# Substitutions at the interface between a nanobody and a bacterial Smr domain

The surface covered by the nanobody on its target, a bacterial Smr domain-containing protein, consisted of a partly hydrophobic helix face with an adjoining strand and loop.

Target sequence: MKSLDLHGISHESAKVLVVTFIDSNLDKLPIEIITGNSNYMKKIVLDIVNKYDLKASPKNYYNLGCLVINN

Starting nanobody: QVQLVESGGGLVQAGGSLRLSCAASGFTDNTFSIHWYRQAPGKEREWVAAIVWSNGFTHYADSVKGRFTISRDNAKNTVYLQMNSLKPEDTAVYYCNVISILYNGRVENYWGQGTQVTVSS

Modelled complex:
């Protein structure tokens, strides 16, 4: 499963990188995006996922810092 | 090897226009974005604009929205920053930055040498 790690990435760069990652991997779902514990970074990712008509869910219930993106 | 060559900087009067170019080569796929940053003397580097290479999605800092336009020429592997209605506060060294997403999820950053833009009043 391909991943994008957003740790250490500014919010403005993250918006661009998330579009880059999702658009380049639409035919290779599921993919994951590592946001860490930032609610604002998660919002950036979720807003973009919604624009692509995709779904995001936490990778596991104990660590919400990783989102799995699927159809 | 990724290489970035910026050009198009110079001296211009307030209200004028310049177009910057960033020629990029050496990429193995399309999973990257091209960003413009600028840095004025004594200030922190500031993000200006970006374009996603694969689909042409663009994003701008609020300070340049409506004045600057980022675009690409796929045939030349070149990104342009059209800067209109220039103000003295736009004076800075402008850097082209390529961010590539690796298979392991980490990013790689590539930077050009920068091009000086000076806006006189």
């Amino acid at each position: 499963m391909k991943s994008l790690d957003l740790h250490g990435i500014s919010h403005e760069s993250a918006k661009v990188l998330v579009v880059t990652f999702i658009d380049s991997n639409l035919d290779k779902l599921p993919i994951e995006i590592i946001t860490g514990n930032s609610n604002y970074m998660k919002k950036i990712v979720l807003d973009i996922v919604n624009k692509y008509d995709l779904k995001a869910s936490p990778k596991n219930y104990y660590n919400l810092g990783c989102l799995v993106i699927n159809n | 090897q990724v290489q970035l060559v910026e050009s198009g900087g110079g001296l211009v009067q307030a209200g004028g226009s310049l177009r910057l170019s960033c020629a990029a080569s050496g990429f193995t796929d399309n999973t990257f974005s091209i960003h413009w940053y600028r840095q004025a003397p004594g200030k922190e580097r500031e993000w200006v604009a970006a374009i996603v290479w694969s689909n042409g999605f663009t994003h701008y800092a609020d300070s340049v929205k409506g004045r600057f336009t980022i675009s690409r020429d796929n045939a030349k592997n070149t990104v342009y920053l059209q800067m209109n209605s220039l103000k003295p506060e736009d004076t800075a060294v402008y850097y082209c930055n390529v961010i590539s997403i690796l298979y392991n999820g980490r990013v790689e950053n590539y930077w050009g040498q920068g091009t000086q833009v000076t806006v006189s009043s």

Numbering is sequential along each chain, and residues belong to the nanobody unless marked as the target's. Initially, His35, Ala50, Val52, Ile99 and Ile101 covered a helical patch around target Val16, Leu17 and Thr20, while CDR3 also ran beside the strand. All structures and outcomes were computational predictions, not measurements. Each mutant was made from and compared with the best design so far, called the reference.

(1) Phe57 to Tyr, in CDR2, left predicted binding about the same. Both rings rested against target Val19, and the added hydroxyl gained no partner. The reference kept Phe57.

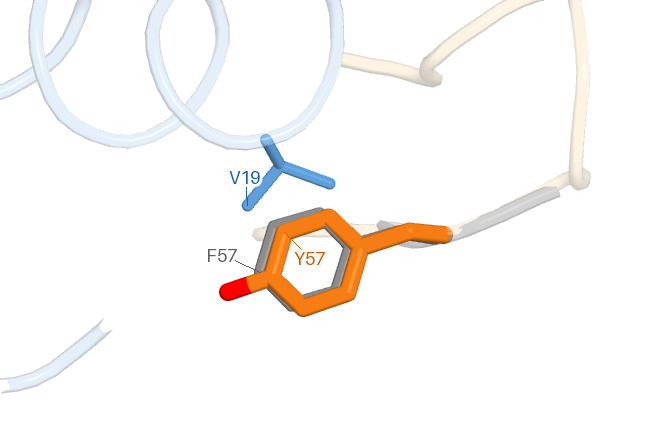
Phe57 to Tyr beside target Val19, with the old side chain in gray, the new in orange and the target residue in blue. Each close-up shows one of several predicted models, with close polar atoms joined by dashes; the discussion ignores those that don't recur across predictions.

(2) Ile99 to Phe, in CDR3, was predicted to impair binding. The ring retained contact with target Leu17 and reached target Ser13, while Val107 met target Ile9 and Leu17. The added contacts brought no net benefit, perhaps because a flat, bulky ring fitted poorly here.

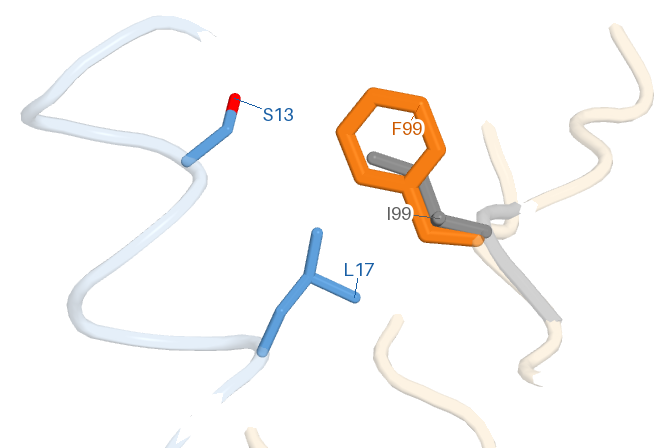
Ile99 to Phe, with target Ser13 and Leu17.

(3) The mutant combining Phe32 to Thr in CDR1 with Val52 to Phe in CDR2 ranked far lower. Phe32 had only grazed target Thr20, whereas Val52 had lain against target Val16, Val19 and Thr20. The mutant could not be placed reliably, so crowding at position 52 and a disturbed CDR1 both remained conjectures.

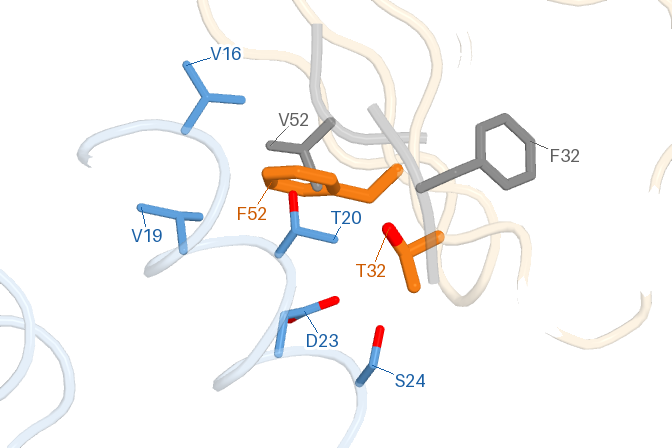
Val52 to Phe and Phe32 to Thr, with target Val16, Val19, Thr20, Asp23 and Ser24.

(4) Ile34 to Val in CDR1, with Tyr103 to Glu in CDR3, was predicted to improve binding, and both entered the reference. Where tyrosine had leaned on target Lys2, the negatively charged glutamate formed a salt bridge. Position 34 made no consistent contact in either form, and Ser54 lost its hydrogen bond to target Asp23. Neither substitution's contribution was isolated.

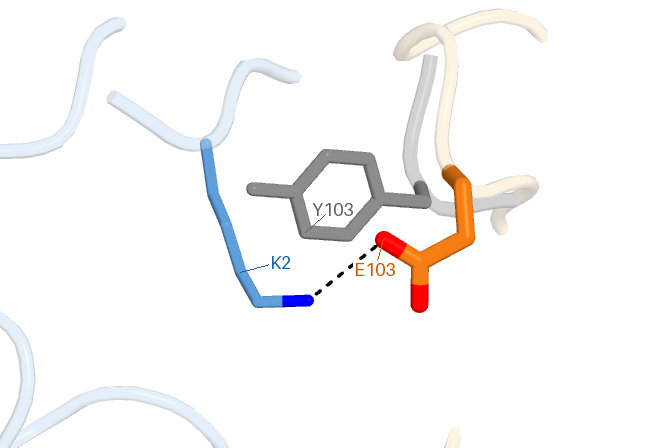
Tyr103 to Glu, with target Lys2.

(5) With Phe57 changed to Lys, the nanobody was predicted to bind worse. Packing against target Val19 gave way to a salt bridge with target Asp23. Tyr37, His59 and Val107 gained contacts, but Val52 left target Val16 and Val19, and Asn55 lost its hydrogen bond to target Asp23. The new charge pair may not have repaid these losses.

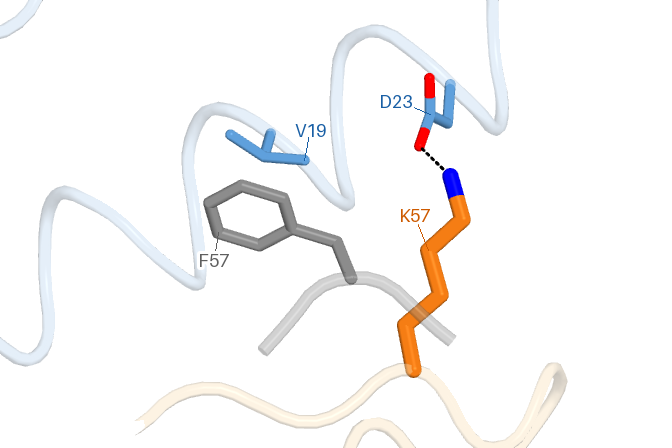
Phe57 to Lys, with target Val19 and Asp23.

(6) Phe57 to Lys, with Asn109 to Gln in CDR3, was predicted to boost binding, and this mutant became the reference. Lys57 held no steady contact, and the surrounding gains and losses repeated those of the previous mutant. Gln109, however, lay against target Ile9, whereas asparagine had lacked a stable partner. Since Lys57 alone had ranked lower, the gain pointed to glutamine, probably through its longer reach.

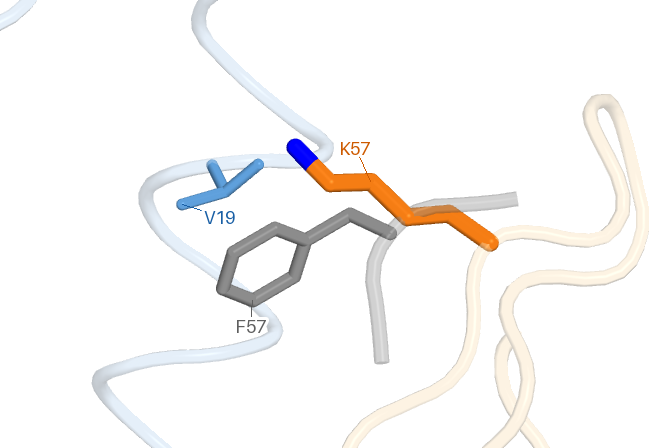
Phe57 to Lys, with target Val19.

(7) Asn104 to Phe and Gly105 to Leu, neighbours in CDR3, were together predicted to diminish binding sharply. Position 104 lost its faint contact with target Ser3. Leu105 touched that serine but lacked glycine's main-chain hydrogen bond to target Asp5, and Val107 left target Leu17. Glycine's flexibility may have permitted the backbone pairing, although either substitution could have been responsible.

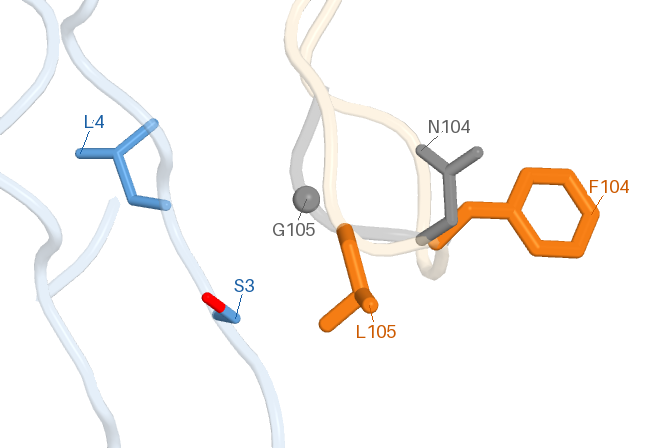
Gly105 to Leu and Asn104 to Phe, with target Ser3 and Leu4.

(8) His35 to Thr in CDR1, with Asn97 to His in CDR3, ranked much lower. His35 had fitted against target Ser13 and Val16, but the shorter threonine scarcely reached the valine. Position 97 only brushed target Ser13 in either form. The nanobody shifted, gaining hydrogen bonds to target Thr20 and Ser24 but losing the one between Tyr37 and target Ser10.

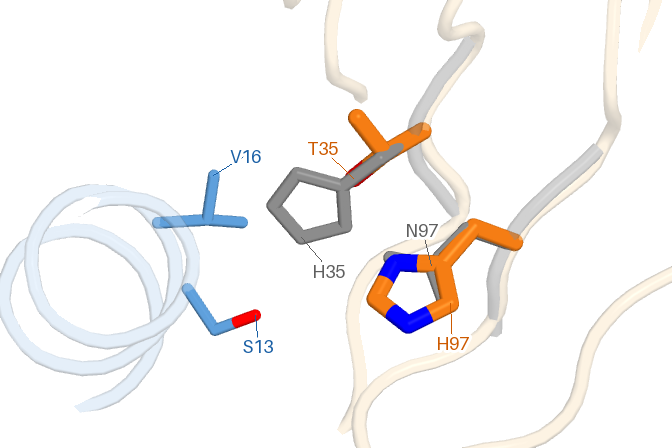
His35 to Thr and Asn97 to His near target Ser13 and Val16, with the old binder laid onto the new pose.

(9) A large loss of binding was predicted for Ser100 to Arg with Val107 to Phe, both in CDR3. Ser100 had made no lasting contact, while Val107 had nestled against target Ile9 and Leu17. Either enlargement might have obstructed the fit, but no dependable model of the complex emerged to show how.

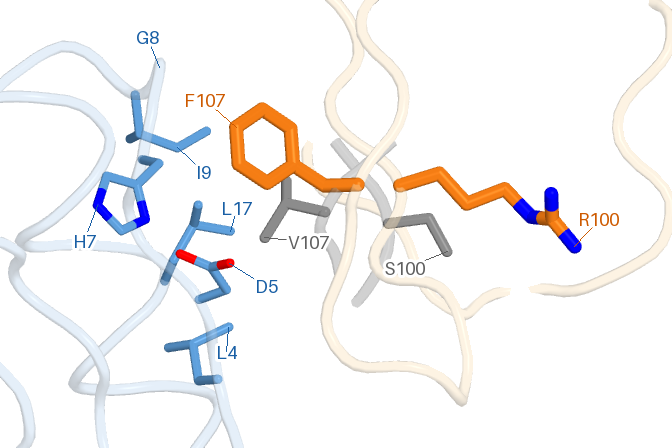
Val107 to Phe and Ser100 to Arg, with target Leu4, Asp5, His7, Gly8, Ile9 and Leu17.

(10) The Ile101 to Met mutant, altered in CDR3, was predicted to bind better and became the reference. Methionine kept the contacts with target Leu4 and Leu17 and added target Thr20. Its longer, flexible, nonpolar side chain probably spanned the strand and helix more comfortably.

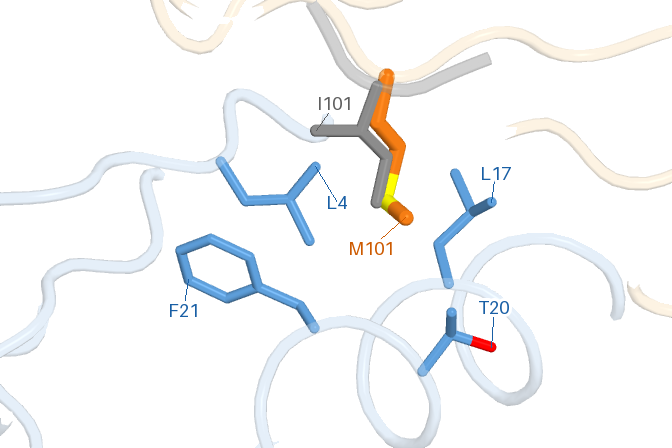
Ile101 to Met, with target Leu4, Leu17, Thr20 and Phe21.

(11) Ile99 to Asn was predicted to impair binding severely. Contact with target Leu17 persisted, but the nanobody moved. Phe32 met target Thr20 and Phe21, while His35, Tyr37 and Trp47 lost interactions with target Ser13, Ser10 and Glu12, respectively. A polar amide was presumably a poor partner for leucine.

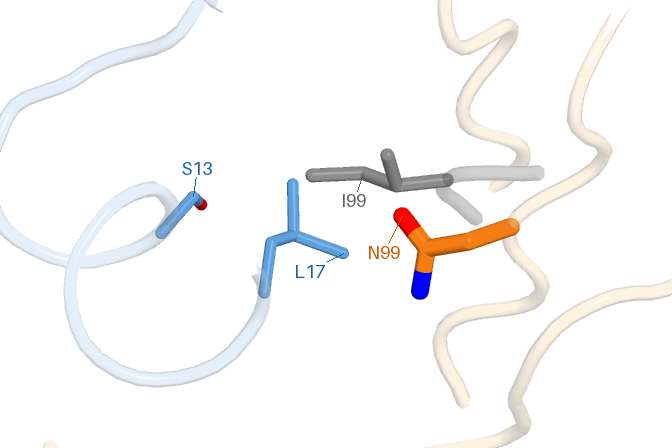
Ile99 to Asn, with target Ser13 and Leu17.

(12) Combining Ile99 to Gln with Gly105 to Arg gave a mutant that ranked far lower. Gln99 stayed against target Leu17 and added a hydrogen bond to target Ser13, but Arg105 lost the backbone pairing with target Asp5. Both polarity at position 99 and the loss of glycine were plausible causes.

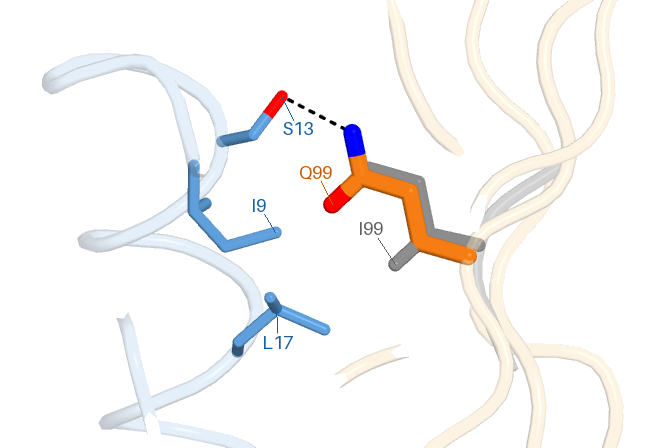
Ile99 to Gln, with target Ile9, Ser13 and Leu17.

(13) Ile99 to Val was predicted to diminish binding. Valine still touched target Leu17, but Tyr37 lost its hydrogen bond to target Ser13. Hydrophobicity alone thus seemed insufficient, and isoleucine's extra carbon may have helped to seat the helix.

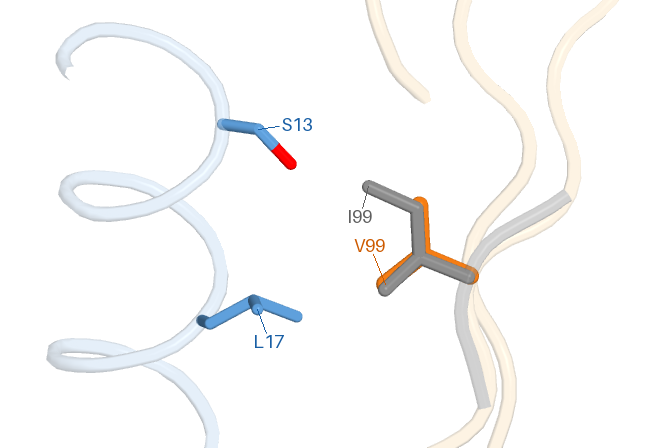
Ile99 to Val, with target Ser13 and Leu17.

(14) The His35 to Asn mutant was predicted to bind far worse. Histidine had supplied a hydrogen bond to target Ser13 and packing against target Ser13 and Val16. With asparagine, no trustworthy arrangement was found, suggesting that a small amide could not replace the ring's combination of shape and polarity.

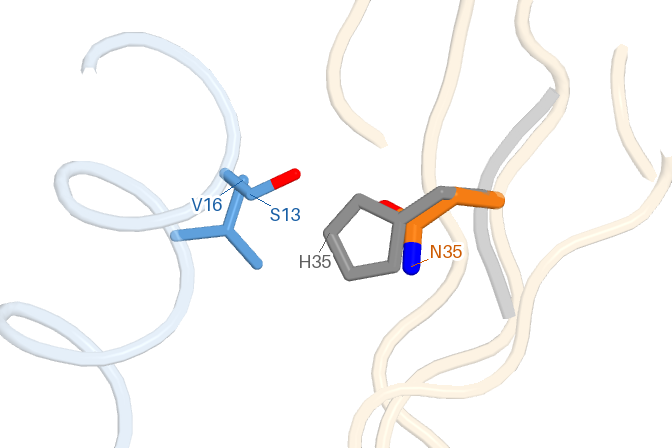
His35 to Asn near target Ser13 and Val16, with the mutant laid onto the earlier design's pose.

(15) Glu103 to Ile made little difference to predicted binding, and glutamate was retained. Isoleucine gave up the salt bridge to target Lys2 without forming another steady contact. The bridge therefore seemed dispensable, and the fourth mutant's gain may instead have come from removing tyrosine or introducing Val34.

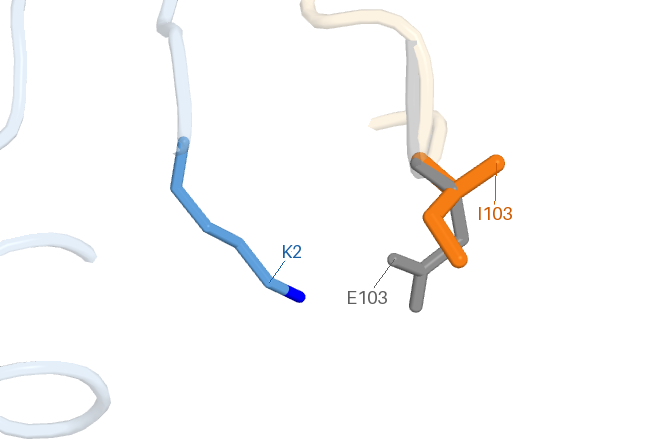
Glu103 to Ile, with target Lys2.

(16) Ser33 to Trp in CDR1, paired with Gly105 to Leu, ranked much lower. Ser33 had sat at the edge of target Val16 and Leu17, and Gly105 had bonded to the backbone of target Asp5. Tryptophan may have crowded the helix, or leucine distorted CDR3, but the mutant's placement was too uncertain to tell.

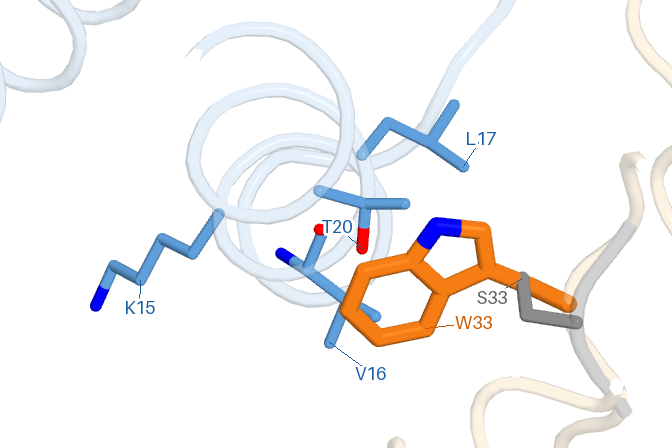
Ser33 to Trp near target Lys15, Val16, Leu17 and Thr20, with the mutant laid onto the earlier design's pose.

(17) Ile99 to Phe, repeated on the current reference, was predicted to impair binding greatly. The ring still met target Leu17, but the nanobody shifted, bringing Phe32 onto the helix and losing the same His35, Tyr37 and Trp47 interactions as with Asn99. This interface seemed even less tolerant of the ring than the starting one.

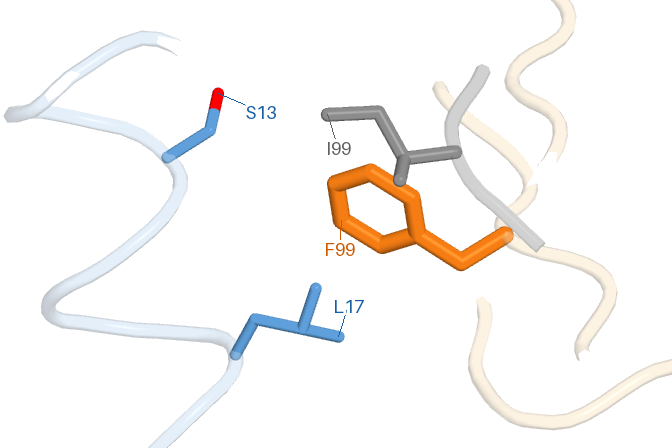
Ile99 to Phe, with target Ser13 and Leu17.

(18) Met101 to Ala with Val107 to Tyr was predicted to diminish binding steeply. The replaced residues had together covered target Leu4, Ile9, Leu17 and Thr20, and the mutant had no reliably modelled position. Alanine may have left a gap, or tyrosine may have been too large.

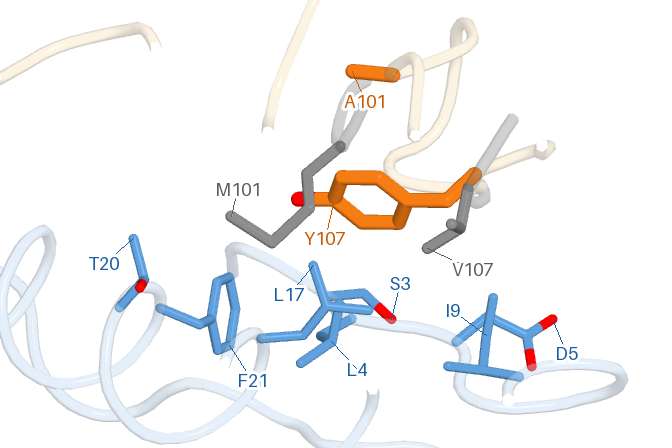
Val107 to Tyr and Met101 to Ala, with target residues including Leu4, Ile9, Leu17 and Thr20.

The tenth mutant was the best overall and ranked far higher than the starting nanobody. It carried Ile34 to Val, Phe57 to Lys, Ile101 to Met, Tyr103 to Glu and Asn109 to Gln.

Final nanobody: QVQLVESGGGLVQAGGSLRLSCAASGFTDNTFSVHWYRQAPGKEREWVAAIVWSNGKTHYADSVKGRFTISRDNAKNTVYLQMNSLKPEDTAVYYCNVISMLENGRVEQYWGQGTQVTVSS

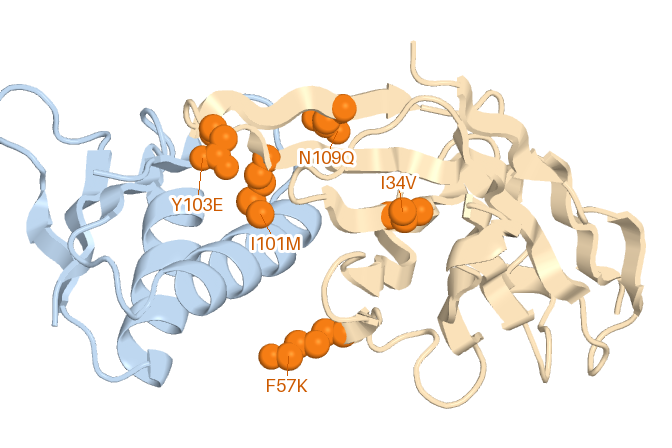
The whole final complex, with the target in pale blue, the nanobody in pale orange and the substituted side chains as orange spheres.

The predictions favored closely fitted nonpolar side chains around target Leu17: isoleucine at position 99, flexible methionine at 101 and probably compact valine at 107. Beside them, His35 combined packing and hydrogen bonding at target Ser13, Tyr37 bonded to target Ser10 and Ser13, and Trp47, Ala50 and His59 covered target Glu12 and Val16. Glutamine was preferred at 109, where in the final model it touched target Ile9 and bonded to the backbone of target Gly8. Gly105 appeared worth preserving for its pairing with target Asp5, although, like Val107, it was changed only in double mutants.

The salt bridges from Lys57 to target Asp23 and from Glu103 to target Lys2 showed no benefit on their own. The predictions disfavored smaller, aromatic or polar replacements for Ile99, loss of the His35 ring and, less certainly, added bulk at positions 33, 52, 105 and 107.